A minibinder for an antibiotic biosynthesis monooxygenase

The surface covered by this binder centres on an exposed helix, where aromatic and small aliphatic side chains form a nonpolar ridge. Beside it lie the N-terminal loop and part of a β-sheet, and arginines dot the rim. The target is an antibiotic biosynthesis monooxygenase from Alphaproteobacteria, and the binder is a helical protein of 64 residues. All structures and binding effects described here are computed, and none has been measured.

Target sequence: MGIEPRSGPVIVTIEWLIREEDVVEFLKAMAERRRIRRRDGARHWTLLRDLTDPELWVERYDTPTWVEYVRQAQRITQADAEIADRVRALHKGPNPPVVHRMIERETATLPRGLPPQQSRQDGPGHPA

Starting binder sequence: MTKEERIKEILKLLIKSLKIIYEEENGKKISKKELKKKFKKVVEILFGDDSDYDDAKKAFEELF

Co-folded model of the target and the binder:
């Protein structure tokens, strides 16, 4: 897999579905969530609203490495869990929020000193 | 790789990370008992509200 504990940055996105009537309470709770995440080492925390579906919001942050992502989870307190519960209660059901945990990849630079890695399929697969 | 196999690989990465963190903080290697305790707690925090939770619990039990 090529991912190690010190690999990073790790980008986390969480998709929240919020009814318009809940937006004010959601933003209040998200202000507290921002403080908690920044306290615990999250970087570049932002809250985004989709331009096409205004009920869709994306919380985004990153950590320098996977280890730091894990370390923040170990720091969660009961008070932090209460804020998470407030946000979760506003999420439009029945499905849980969609969470992505992603590792940053470069697009223009090949790794130095490694043999070339190839996908199992050369190029798009539609030509037979 | 299946989604279940990918989740298991992420959990192995989590185990490696917990060992590193514990050794840095305590100056000694983590016991298997303490590792299992911390791993269970962190899995609940990271995956507890995630659609992948059942797969994560299954992978947890297979790794321990």
């Amino acid at each position: 897999m090529g991912i190690e504990p010190r690999s990073g940055p790790v980008i986390v996105t969480i998709e929240w579905l919020i009814r318009e009537e809940d937006v004010v309470e959601f933003l209040k709770a998200m202000a507290e969530r921002r403080r908690i995440r920044r306290r615990d080492g999250a970087r570049h925390w932002t809250l985004l609203r989709d331009l096409t579906d205004p009920e869709l919001w994306v919380e985004r942050y990153d950590t320098p490495t996977w280890v730091e992502y894990v370390r923040q989870a170990q720091r969660i307190t009961q008070a932090d869990a209460e804020i998470a519960d407030r946000v979760r209660a506003l999420h439009k059901g029945p499905n849980p929020p969609v969470v992505h945990r992603m590792i940053e990849r470069e697009t223009a630079t090949l790794p130095r000193g490694l043999p070339p890695q190839q996908s199992r399929q050369d190029g798009p697969g539609h030509p037979a | 790789m299946t989604k279940e196999e990918r989740i298991k690989e992420i959990l192995k990465l989590l185990i490696k990370s917990l060992k590193i963190i514990y050794e840095e903080e305590n100056g000694k290697k983590i016991s298997k008992k303490e590792l299992k305790k911390k791993f269970k707690k962190v899995v609940e925090i990271l995956f507890g509200d995630d659609s992948d939770y059942d797969d994560a619990k299954k992978a947890f039990e297979e790794l321990f």

The binder's first helix lies across target W66, V67 and V70 and reaches the loop around target P5, with salt bridges to target E4, R6 and R71. Its second helix meets target Y69, A73 and I76, and binder D50, in the following loop, pairs with target R101. Each mutant is made from, and compared with, the parent sequence, meaning the best design up to that point. All replacements are in the binder.

Mutant 1. With I10→M, in the first helix, predicted binding is essentially unchanged. The isoleucine rests on target W66, and the longer, more flexible methionine keeps that contact while reaching target M1 and R101. The wider reach brings no evident benefit alone, and the parent sequence stays.

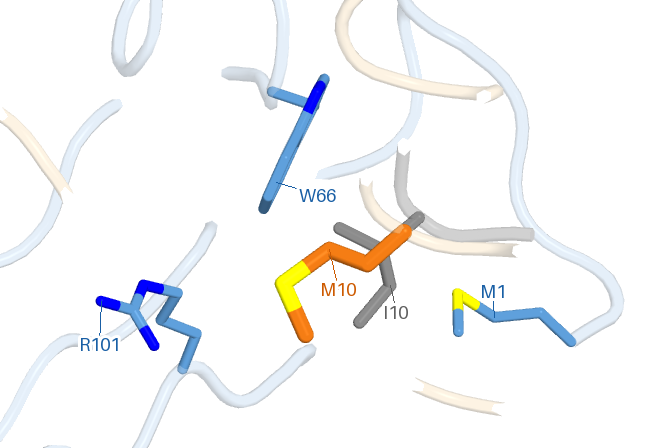
I10→M beside target M1, W66 and R101, with the old side chain in gray, the new one in orange and target residues in blue. Here and below, any dashes link polar atoms that lie close in one sampled model; a bond that most other predictions lack is treated as absent in the text.

Mutant 2. E9→P is predicted to bind about as tightly as the parent sequence and is not kept. The glutamate only grazes target M1; the proline has no lasting contact, and binder S17 loses its packing against target V67. Proline often disrupts a helix, but it appears to be tolerated at this peripheral position.

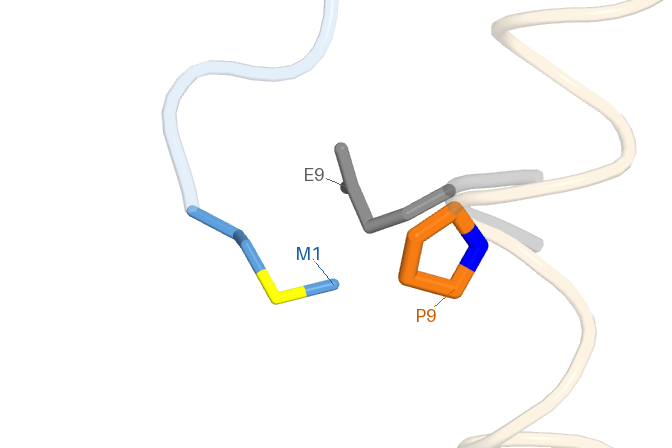
E9→P near target M1.

Mutant 3. The pair E9→R and L46→I is predicted to bind more weakly and is dropped. Arginine gives up the faint contact with target M1. In the second helix, isoleucine preserves the leucine's packing on target Y69 and A73 and its backbone hydrogen bond to R101, while binder S17 gains a hydrogen bond to target W66. These contacts do not explain the decline, which could come from either replacement.

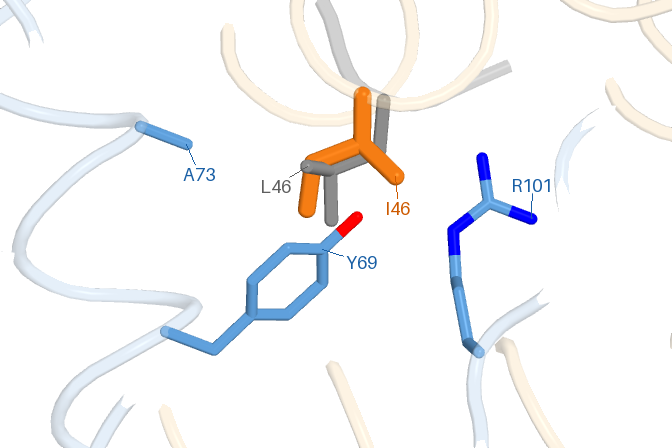
L46→I with target Y69, A73 and R101.

Mutant 4. Carrying S17→N and E25→D in the first helix, this mutant is predicted to bind far more weakly and is discarded. In the parent sequence, S17 sits against target V67 and V70, and E25 forms a salt bridge with target R71. No reliable bound structure emerges for the mutant. A larger polar group may fit poorly against the valines, or a shorter acid may reach the arginine less well; this mutant cannot distinguish the two.

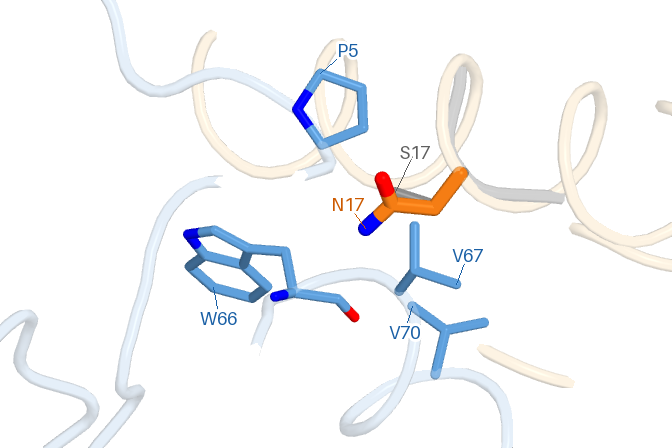
S17→N with target P5, W66, V67 and V70.

Mutant 5. I10→M combined with L14→I is predicted to bind more tightly, and this becomes the parent sequence. Methionine again spans target M1, W66 and R101. One helical turn away, the leucine touches only target V70, whereas isoleucine, branched closer to the backbone, also packs against W66. Binder V42 gains contact with target A73 as well. Since I10→M alone is neutral, the gain probably reflects a better fit of I14 on the ridge, either by itself or together with M10.

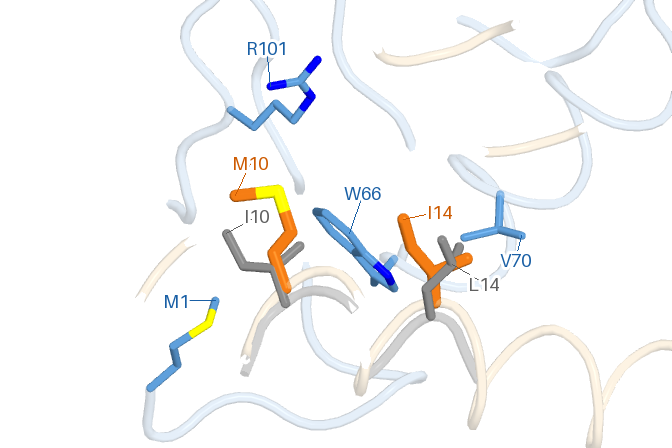
I10→M and L14→I with target M1, W66, V70 and R101.

Mutant 6. G48→I, in the loop after the second helix, is predicted to bind more tightly and joins M10 and I14 in the parent sequence. Neither glycine nor isoleucine makes steady contact with the target, but binder S51 now packs against target P96. The effect is presumably indirect: isoleucine allows fewer backbone conformations than glycine and may settle the loop in a useful position.

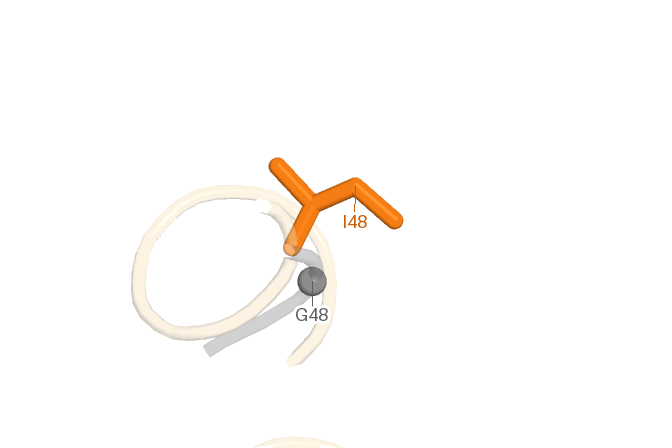
G48→I, with no target residue close enough to be drawn.

Mutant 7. D54→K, in the third helix, is predicted to bind more weakly and is set aside. Neither side chain holds a contact with the target, so the interface offers no direct explanation. Reversing the charge might reduce long-range attraction to the arginine-rich surface or disturb the binder's own structure.

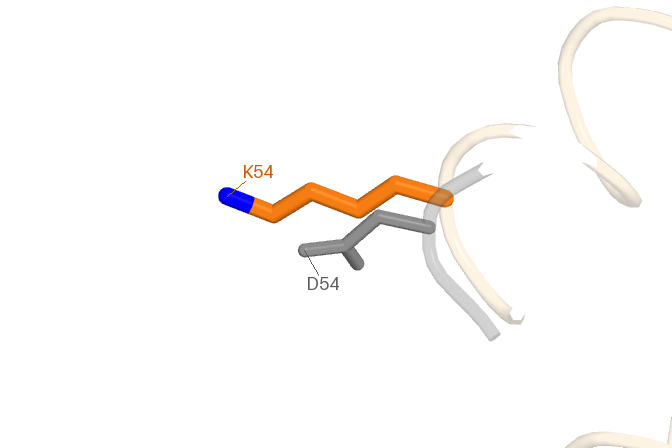
D54→K, with no target residue within drawing range.

Mutant 8. The second-helix replacements V42→A and I45→M are together predicted to bind more weakly, and neither is retained. Valine packs against target A73, which the smaller alanine scarcely reaches. Methionine meets target A73 and I76, as isoleucine does. Looser packing over the small target alanine is a plausible cause, although the flexible methionine may also carry a cost.

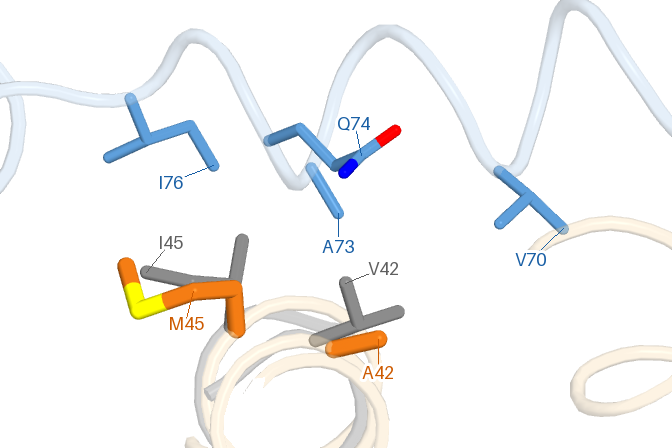
V42→A and I45→M with target V70, A73, Q74 and I76.

Mutant 9. A mutant with K12→L and D50→P is predicted to bind more weakly, so the parent sequence stands. Position 12, in the first helix, has no steady target contact with either residue. Proline loses the aspartate's salt bridge to target R101 and its packing on V99. Its binder neighbours also let go, D49 of target R88 and S51 of target P96. New hydrogen bonds to the target backbone, from binder E9 to M1 and binder K41 to Q74 and I76, apparently do not compensate for the detached loop.

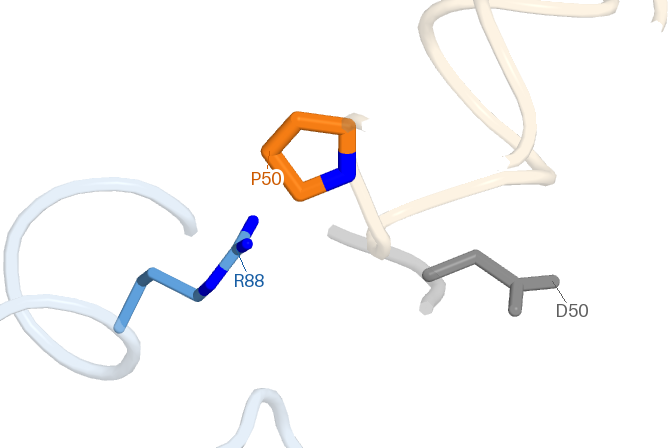
D50→P near target R88, with the old binder laid onto the new pose.

Mutant 10. With E25→L and D49→S, the binder is predicted to bind far more weakly, and both are rejected. Leucine cannot form the glutamate's salt bridge to target R71. Serine gives up the aspartate's packing and salt bridge with target R88, merely brushing R88, P96, P97 and V99, and binder S51 leaves target P96. Removing acidic partners from both ends of the interface probably accounts for the large effect, though their shares are unknown.

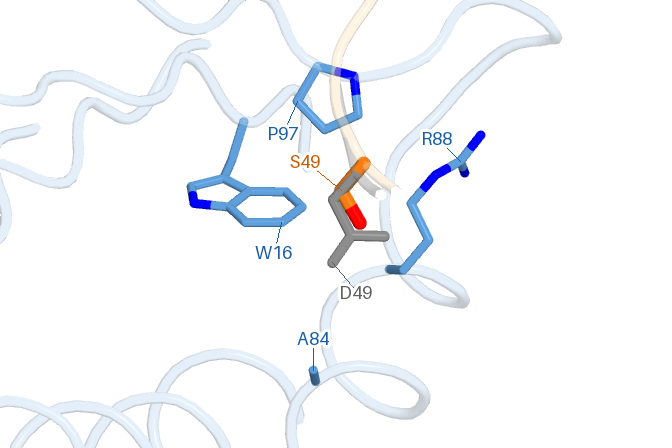
D49→S with target W16, A84, R88 and P97.

Mutant 11. I45→V leaves predicted binding about the same and is not adopted. Valine is a carbon smaller but similarly branched, and it still packs on target A73 and I76. Binder K41 adds hydrogen bonds to the backbone of target Q74 and I76, with no net benefit. The extra bulk of isoleucine seems dispensable here.

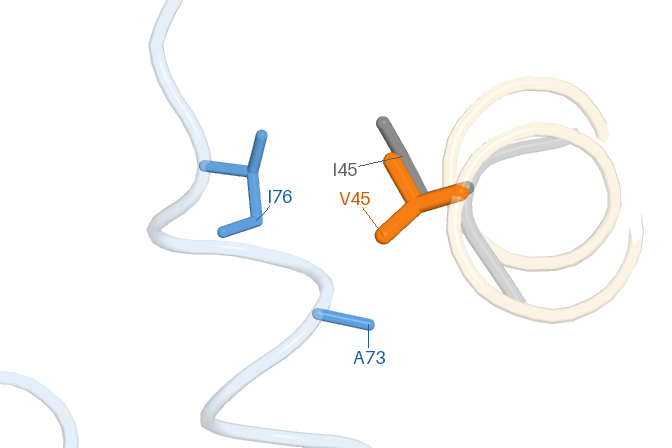
I45→V with target A73 and I76.

Mutant 12. D50→P alone is predicted to bind more weakly and is not kept. As in mutant 9, position 50 loses target V99 and R101, binder D49 loses target R88, and binder S51 loses target P96. The K41 hydrogen bonds recur, and binder I48 now touches target P97. This replacement thus suffices for a decline without K12→L, probably because proline both removes a charge and reshapes the loop.

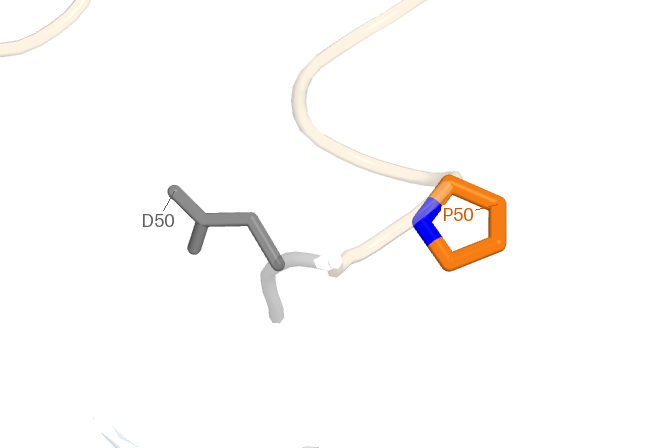
D50→P, with the old binder laid onto the new pose and no target residue close enough to be drawn.

Mutant 13. For F39→L, in the second helix, predicted binding is comparable to that of the parent sequence, which remains in place. Neither residue has a steady contact with the target, and the binder seems to accommodate the smaller hydrophobic side chain.

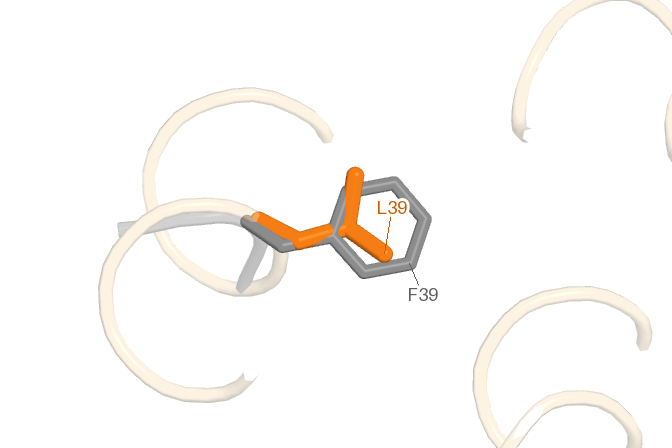
F39→L, with no target residue near enough to appear.

Mutant 14. E9→A together with D49→E is predicted to bind more weakly and goes no further. Alanine keeps the contact that E9 makes with target M1 in this parent sequence. The longer acid at position 49 leaves target R88, packing instead on W16 and pairing with R33. The new salt bridge may be a poorer fit for the loop, but a contribution from E9→A cannot be excluded.

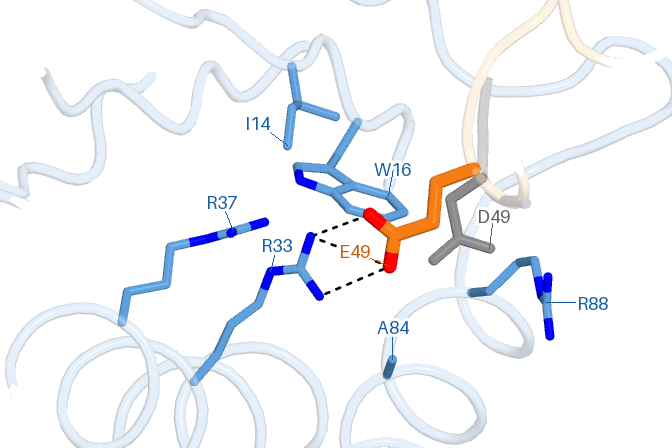
D49→E with target I14, W16, R33, R37, A84 and R88.

Mutant 15. L11→V, in the first helix, makes little difference to predicted binding and is not carried forward. Neither side chain engages the target, yet other contacts shift. Binder I21 and K41 gain contact with target Q74, while binder I14 loses target V70 and binder D49 loses target R88. The R88 salt bridge therefore appears expendable in some settings, and its loss alone may not explain the earlier declines.

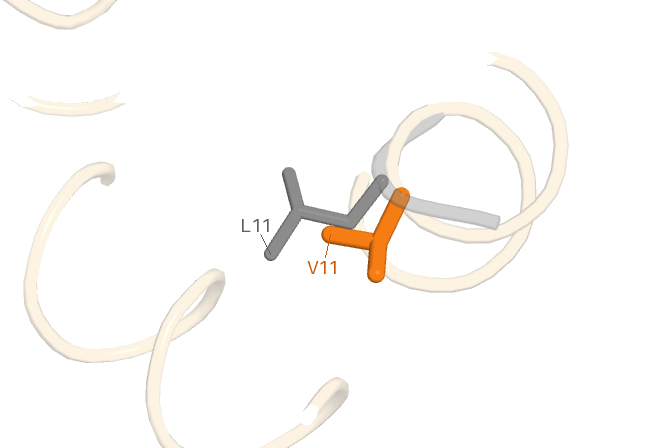
L11→V, with no target residue close enough to be shown.

Mutant 16. Combining S17→L with I45→V gives a mutant that is predicted to bind far more weakly, and it is discarded. Leucine adds target P5 and W66 to the serine's contacts with V67 and V70, but binder I14 loses target W66 and binder S51 loses target P96. Valine and binder K41 behave as in mutant 11. Because I45→V alone is neutral, S17→L is the likely cause: a bulky side chain here may wedge the helix away from its best fit, despite touching more of the target.

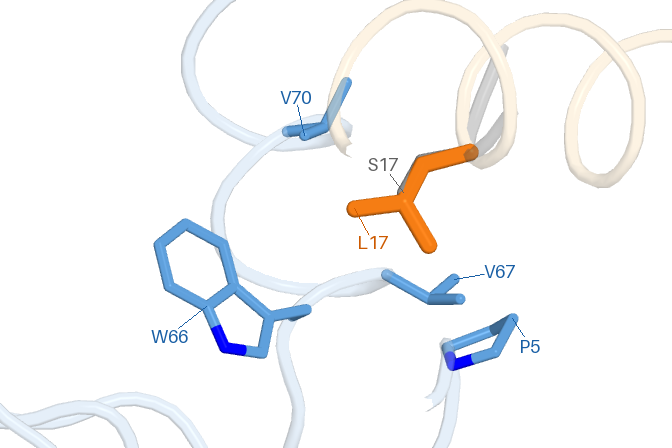
S17→L with target P5, W66, V67 and V70.

Mutant 17. L46→M with D50→P is predicted to bind more weakly, leaving the parent sequence unchanged. Methionine keeps the leucine's contacts and adds target V70, while proline again loses target V99 and R101. Binder M10 and F47 also part from R101, and binder I14 from V70, although binder I21 and K41 gain contacts around target Q74. D50→P is unfavorable alone, so the result shows only that methionine does not rescue it.

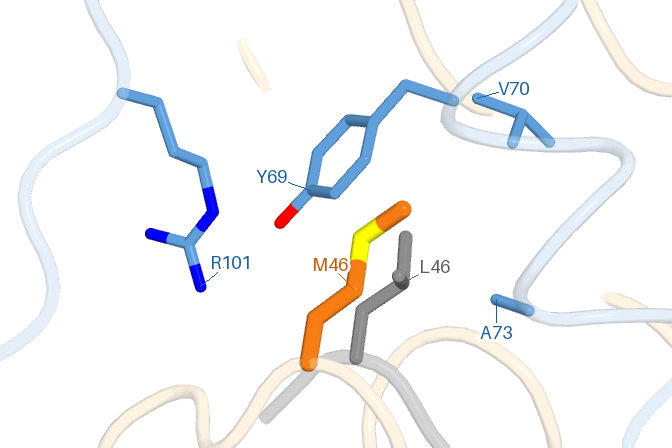
L46→M with target Y69, V70, A73 and R101.

Mutant 18. The mutant bearing L13→A and F47→Y is predicted to bind more weakly and is dropped. In the first helix, leucine lies among target I3, E4, P5 and W66; alanine retains only I3 and W66, while binder M10 gains contact with I3. In the second helix, tyrosine packs against target R101 as phenylalanine does. Reduced coverage of the N-terminal loop is a reasonable explanation, though the added hydroxyl is not tested separately.

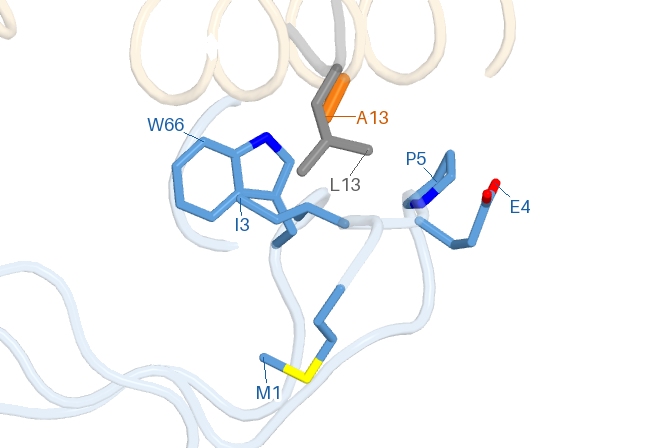
L13→A with target M1, I3, E4, P5 and W66.

Mutant 19. E25→D by itself is predicted to bind about as tightly as the parent sequence, which is retained. The shorter acid still forms the salt bridge with target R71. Although the parent sequence differs from that of mutant 4, this points to S17→N as the main problem there, consistent with limited room at position 17.

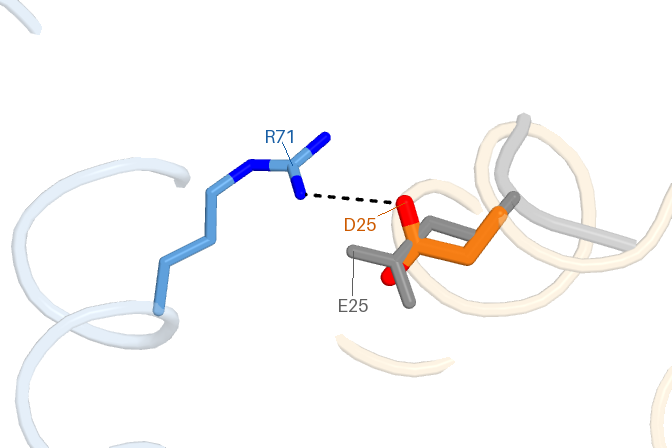
E25→D with target R71.

The best design is mutant 6, carrying I10→M, L14→I and G48→I. It is predicted to bind more tightly than the starting binder, and its interface is modelled with confidence.

Final binder sequence: MTKEERIKEMLKLIIKSLKIIYEEENGKKISKKELKKKFKKVVEILFIDDSDYDDAKKAFEELF

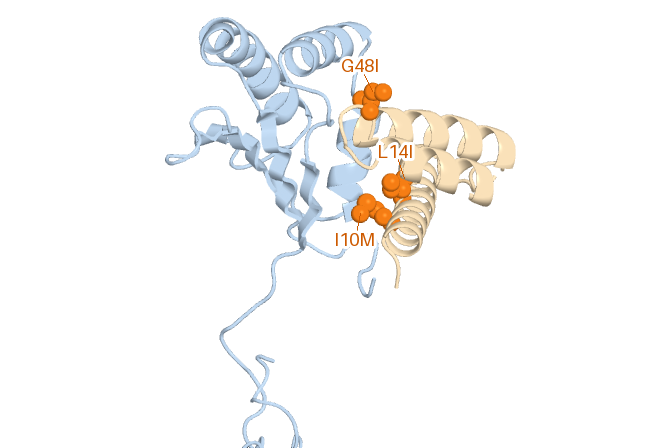
The final complex, with the target in pale blue, the binder in pale orange and the side chains that differ from the start as orange spheres.

The predictions favor a binder that fits closely over the target's nonpolar ridge. Binder M10 and I14 together cover target W66 and V70, L13 lies between W66 and the N-terminal loop, and L18 and I21 continue along the helix. Position 17 appears to need a small side chain such as serine, since mutants with polar asparagine or nonpolar leucine there both fare very poorly. Around target Y69, A73 and I76, the favored set is valine at binder position 42, isoleucine or valine at 45 and leucine at 46, with F47 against target R101.

At the rim, the predictions favor acids facing the target's arginines: E24 toward R6 and R71, glutamate or aspartate at 25 toward R71, D50 toward R101 and, less certainly, D49 toward R88. Isoleucine is preferred to glycine at 48, probably for its effect on the loop that lies against target P96, P97 and V99. The changes to avoid are bulk at 17, proline at 50 and lysine at 54. Shrinking positions 13 or 42 and removing the acids at 25 and 49 also look unfavorable, although that evidence comes only from paired replacements.